The target is a bacterial GST N-terminal domain-containing protein.

Target sequence: MKLTVGTDSTWSLRVWICSQLAQIAVDVNVIDLTDSDYKSEILKHSETGLVPCLNEGTFVIHDSLAIMEYFNECSAGAIFPSSSAERALARSLCSELHAGFISLRIQCPFSLEQVPALLEFNKDIENELRRITKIFGSAHLPFMFDSAGAVDAFYAILAFRLKAYGINLQGKAGMYQESLLNWSTLKQAIKLAHHWKTHK

Starting minibinder sequence: MKITKEDIERVLKEHGIKLLKLESIETIYDPDGDTYFKVIAKVKMKDDGKLRDIMAMPDFKEENGEFELLYVIRLE

All structures and binding effects here are computed, not measured, so even the plausible ones remain predictions.

## Variant 1

Does the D32E+D48N+Y71F variant hold on to the target more tightly?

Prediction: Seemingly yes. On the binder's fourth strand, Phe71 keeps the tyrosine's packing against target Leu129 and Leu169 and adds Arg130. A ring without a hydroxyl may suit this largely nonpolar patch. Binder loop residue 48, which only grazed the target as aspartate, hydrogen-bonds to target Gln114 as asparagine. Position 32 makes no lasting contact either way. The credit cannot be divided, and all three mutations enter the running best.

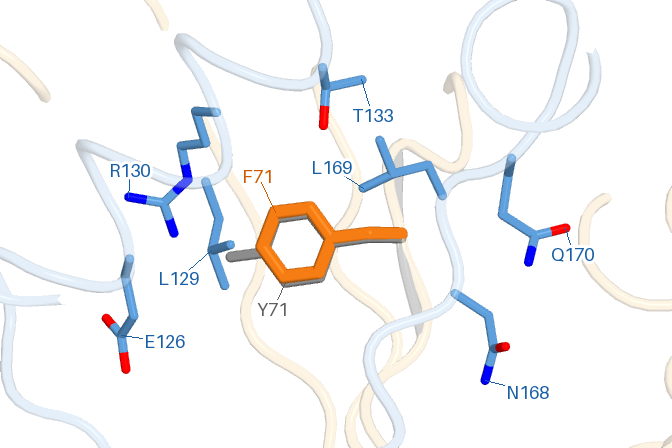
Y71F near target Leu129, Arg130 and Leu169, with the old side chain gray, the new one orange and target residues blue. Each close-up shows one of several predicted models, with close polar atoms joined by dashes; the description keeps to bonds found in a majority of the models.

## Variant 2

Choose one label for Y36Q+D59N+R74E+L75I: beneficial, detrimental, or neutral.

Prediction: Strongly detrimental. Asp59, on the binder's third strand, forms a salt bridge with target Arg130, whereas neutral Asn59 has no stable contact. Gln36 still packs against that arginine and adds a hydrogen bond. Glu74 retains the backbone hydrogen bond to target Gly166, and position 75 stays peripheral. The lost bridge may contribute, as may the charge reversal at 74.

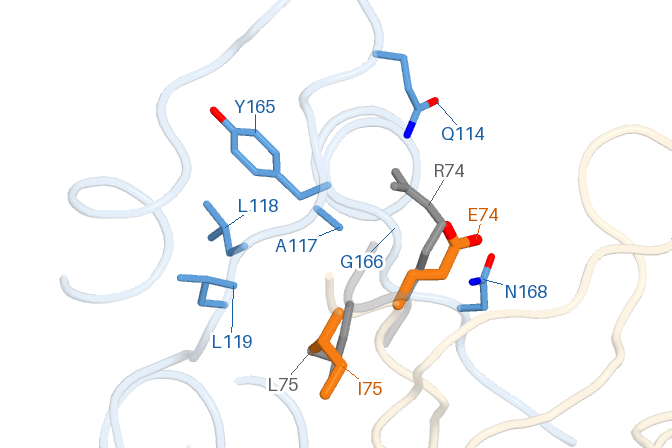
R74E and L75I near target Ala117, Leu118, Leu119 and Gly166.

## Variant 3

Does K5E+D59Q sacrifice binding strength?

Prediction: No, strength is roughly preserved. Binder Gln59 replaces the salt bridge to target Arg130 with a hydrogen bond, suggesting that a neutral partner suffices if it can reach. Position 5, in the binder's first helix, has no lasting contact before or after. The running best is unchanged.

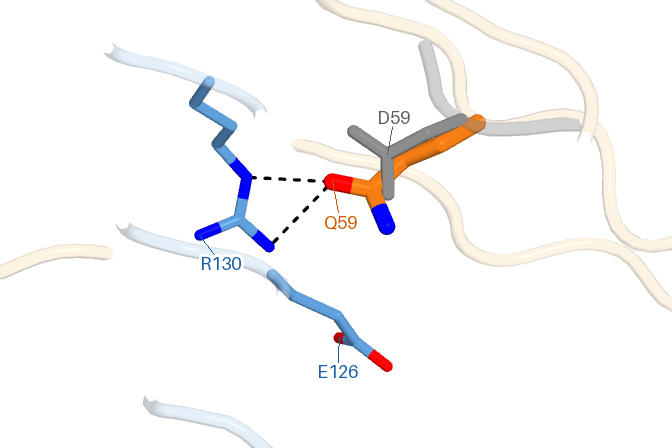
D59Q beside target Glu126 and Arg130.

## Variant 4

Does the I28L+D59N variant grip the target more tightly?

Prediction: Seemingly not; its grip loosens. Binder Asn59 gives up the salt bridge and only brushes target Arg130. One methylene shorter than glutamine, it may lack the reach to compensate with a hydrogen bond. Position 28, on the first strand, skims the target as either residue, though its effect is not isolated. Neither mutation is kept.

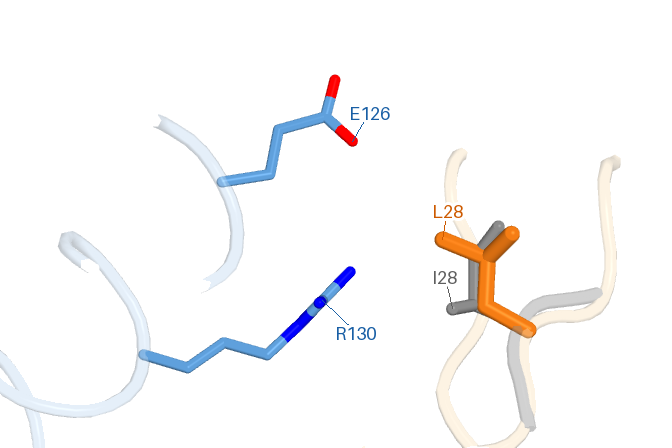
I28L near target Glu126 and Arg130.

## Variant 5

Is R52K+D59Y+L70I+R74I beneficial, detrimental, or neutral?

Prediction: Detrimental, by a wide margin. Binder Tyr59 abandons the bridge to target Arg130, instead packing and hydrogen-bonding with Glu126. Ile70 packs against Arg130 in place of target Thr133, while binder Phe71 loses its Arg130 contact. Backbone hydrogen bonds at 70 and 74 survive, and position 52 has no steady contact. The rearrangement around Arg130 is a plausible cause.

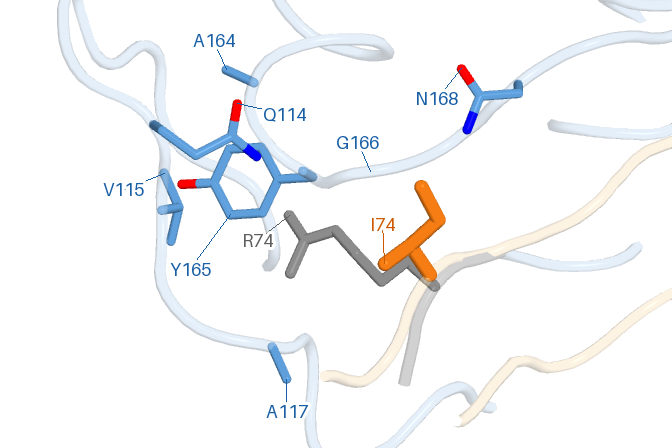
R74I near target Val115, Ala117 and Gly166.

## Variant 6

Does K5E+K44R+D59Q+E76S sacrifice binding strength?

Prediction: No, strength improves. Binder Gln59 again trades the salt bridge for a hydrogen bond to target Arg130. Since K5E+D59Q alone is about neutral, the gain presumably involves K44R, E76S or both. The contacts do not explain it: position 44 makes no lasting contact, and terminal position 76 only grazes target Ala117 before and after. All four mutations join the running best.

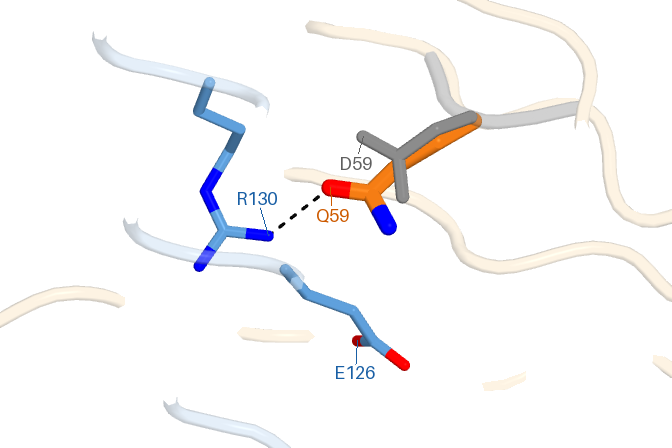
D59Q with target Glu126 and Arg130.

## Variant 7

Does the L70S+S76M variant hold the target more tightly?

Prediction: Seemingly not; its grip loosens sharply. Binder Leu70 packs against Arg130 and Thr133 on a target helix. Small, polar serine loses that packing, retaining only the backbone hydrogen bond to target Gln170, while Met76 remains marginal. New salt bridges from binder Glu32 and Asp34 to target Lys134 apparently cannot make up for the missing nonpolar bulk.

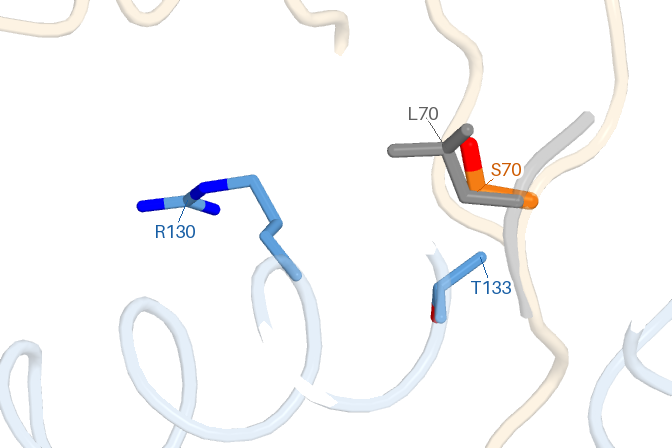
L70S beside target Arg130 and Thr133.

## Variant 8

Choose one label for H15F+Q59V+L69Y+L75R: beneficial, detrimental, or neutral.

Prediction: Strongly detrimental. No reliable bound arrangement emerges, so the new contacts are unknown. In the running best, binder His15 hydrogen-bonds to target Gln170, Leu69 packs against it, Gln59 hydrogen-bonds to target Arg130, and Leu75 sits at the fringe. Phenylalanine and valine side chains cannot supply those hydrogen bonds, which may be part of the problem.

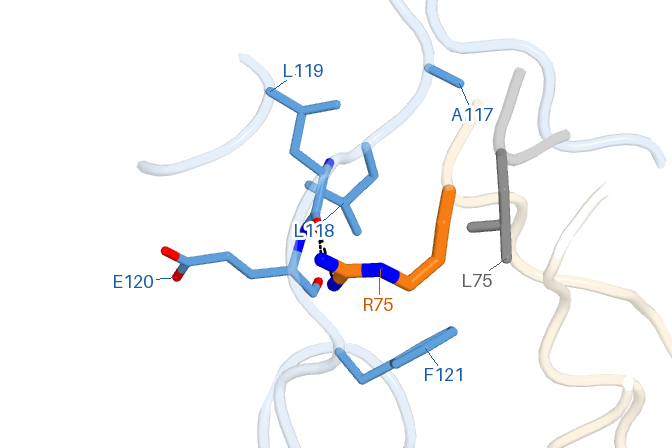
L75R near target Ala117, Leu118 and Leu119.

## Variant 9

Does K38R+N48Q+L69V+V72Q give up binding strength?

Prediction: Yes, a great deal. This complex also cannot be modelled with confidence. In the running best, binder Lys38 forms a salt bridge with target Glu126, Asn48 hydrogen-bonds to Gln114, and Leu69 and Val72 pack against Gln170. The first two mutations preserve chemical character but alter reach, while the others shrink or add polarity to the packing surface. No single cause can be identified.

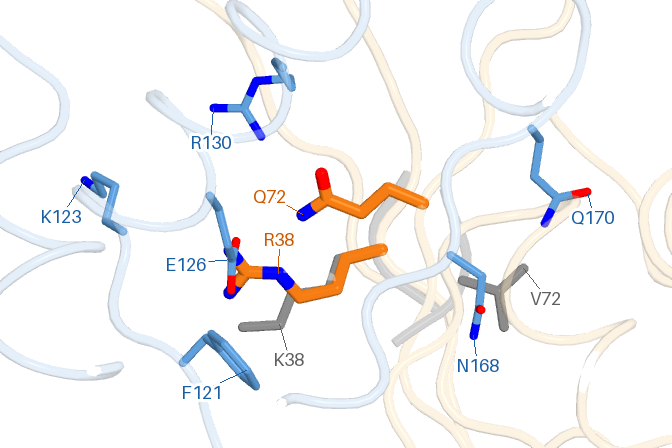
V72Q and K38R, overlaid on the earlier design's pose, near target Glu126, Asn168 and Gln170.

## Variant 10

Does the M55T+P58N variant hold on to the target more tightly?

Prediction: Seemingly yes. Neither position, both on the binder's third strand, contacts the target steadily before or after. Their neighbors change, however: Met57 now packs against target Glu126, and Gln59 adds a hydrogen bond to it. Binder His15 also gains packing against target Gln170. Proline lacks a backbone NH, so replacing it may let the strand settle differently, but neither mutation is tested alone. Both enter the running best.

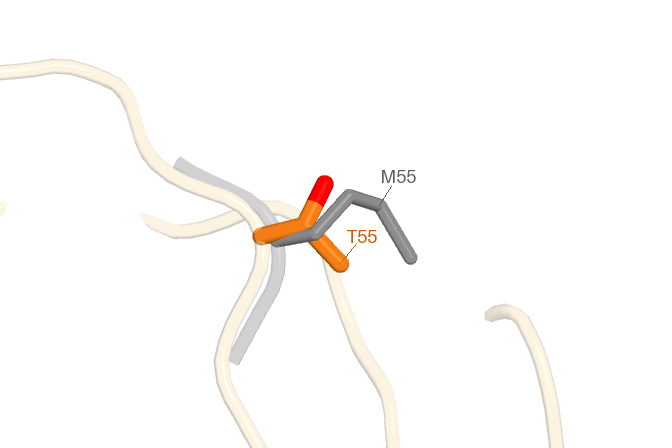
M55T, with no target residue close enough to be drawn.

## Variant 11

Which label fits Y36W+V72Q+I73Y: beneficial, detrimental, or neutral?

Prediction: Strongly detrimental. Binder Trp36 spreads from target Arg130 to Thr133 and Lys134. Tyr73 keeps the isoleucine's packing on target Phe121 and Ile167, adds Leu129, and hydrogen-bonds to Glu126 and the Phe121 backbone. Yet Gln72 stops packing against target Gln170, and binder Met57, Leu70 and Arg74 lose packing too. The larger rings may shift the binder out of its fit, despite the added contacts.

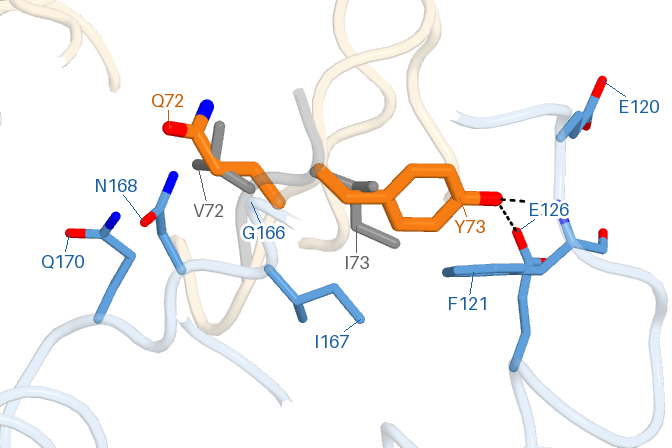
I73Y and V72Q near target Phe121, Glu126, Ile167 and Gln170.

## Variant 12

Does K38I+L70Q+I73L sacrifice binding strength?

Prediction: Yes, heavily. Uncharged Ile38, on the binder's second strand, cannot keep the salt bridge to target Glu126. Gln70 loses packing on target Arg130, and Leu73 keeps Ile167 but loses Phe121, suggesting that shape matters even between isomers. Binder Met57 and Gln59 also let go of Glu126. Salt bridges gained with target Lys123 and Lys134 do not rescue the variant.

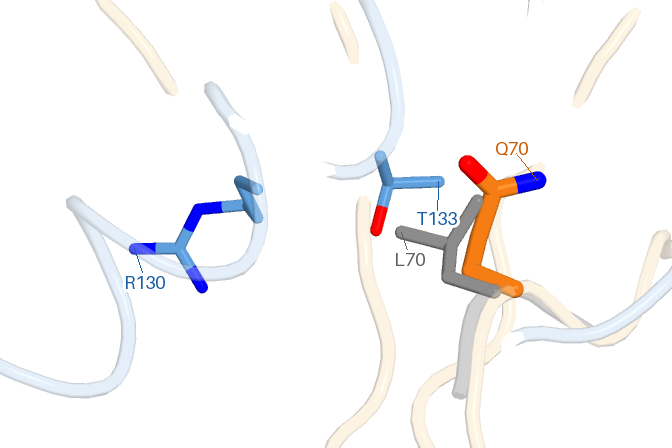
L70Q beside target Arg130 and Thr133.

## Variant 13

Does the Y36Q+N48T+Q59A+S76Y variant cling to the target more tightly?

Prediction: Seemingly not; its grip loosens greatly. Binder Ala59 cannot make the glutamine's hydrogen bonds to target Glu126 and Arg130, and Thr48 loses the bond to Gln114. Gln36 adds a hydrogen bond to Arg130, and Tyr76 only skims the target. The lost polar contacts probably contribute, as may removing the ring at 36.

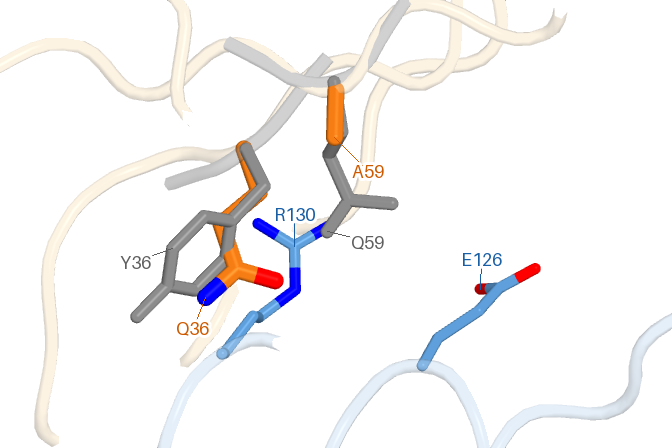
Y36Q and Q59A near target Glu126 and Arg130.

## Variant 14

Choose one label for L70E+F71I+V72I: beneficial, detrimental, or neutral.

Prediction: Strongly detrimental. Binder Glu70 loses packing on target Arg130 and forms no salt bridge in return. Ile71 reaches only target Leu129, giving up the ring's contacts with Arg130 and Leu169, while Ile72 keeps the valine's contacts. Binder Met57 and Gln59 again release target Glu126. Thinner packing along the fourth strand is a likely explanation.

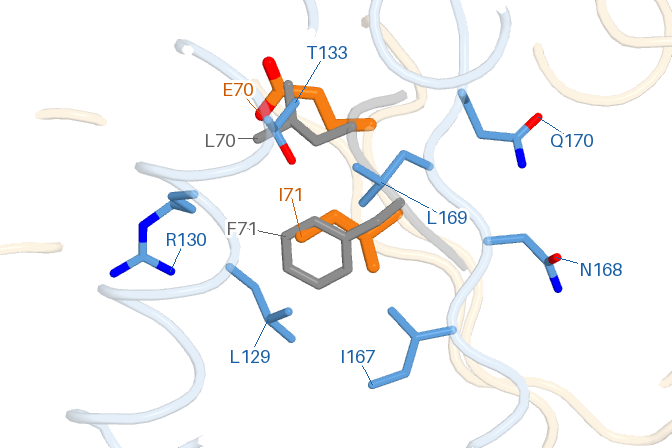
F71I and L70E near target Leu129, Arg130, Thr133 and Leu169.

## Variant 15

Does Y36D+I73T sacrifice binding strength?

Prediction: Yes, substantially. Binder Asp36 exchanges the tyrosine's packing on target Arg130 for a salt bridge. Smaller, more polar Thr73 keeps target Phe121 but loses Ile167. Binder Gln59 also loses its hydrogen bonds, and Met57 its packing. The new charge pair apparently cannot offset these losses.

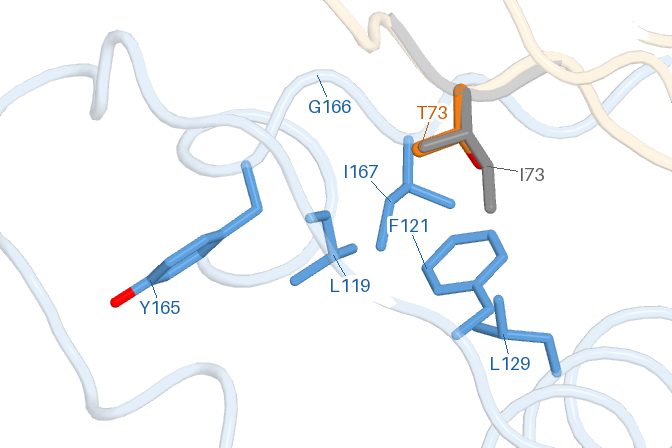
I73T near target Phe121 and Ile167.

## What the predictions favor

The overall best is variant 10, predicted to bind far better than the starting design. It carries K5E+D32E+K44R+D48N+M55T+P58N+D59Q+Y71F+E76S.

Final sequence: MKITEEDIERVLKEHGIKLLKLESIETIYDPEGDTYFKVIAKVRMKDNGKLRDITAMNQFKEENGEFELLFVIRLS

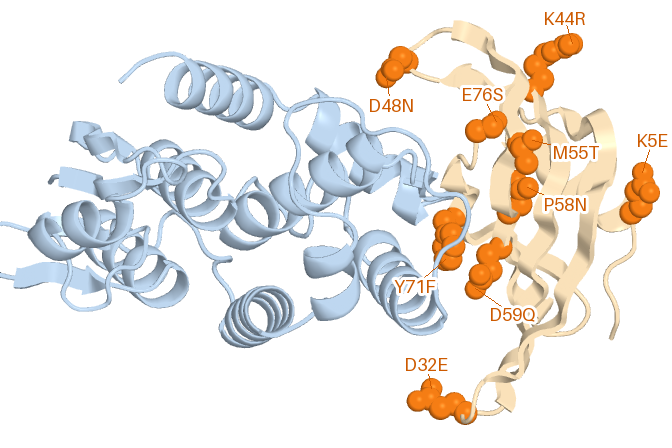
The final complex, with the target pale blue, the binder pale orange and side chains that differ from the start as orange spheres.

The predictions favor a binder strand whose backbone, at positions 70, 72 and 74, hydrogen-bonds to target Gln170, Asn168 and Gly166. Those bonds persist in much poorer variants, so side-chain fit also appears essential. The favored strand offers leucine at 70 for target Arg130 and Thr133, phenylalanine at 71 for Leu129 and Leu169, and isoleucine at 73 for Phe121 and Ile167. Binder His15, Leu69 and Val72 surround target Gln170, while Arg74 reaches target Val115 and Ala117.

Around target Glu126 and Arg130, the models favor a positive Lys38, packing from Tyr36 and Met57, and a hydrogen-bonding Gln59, with aspartate an alternative at 59. Binder Asn48 supplies a polar partner for target Gln114.

Because mutations come in groups, the cautions are inferences: avoid polar residues at 70, reshaping Ile73, dropping the ring at 71, leaving Arg130 without a polar partner at 59, and trading close packing for extra salt bridges.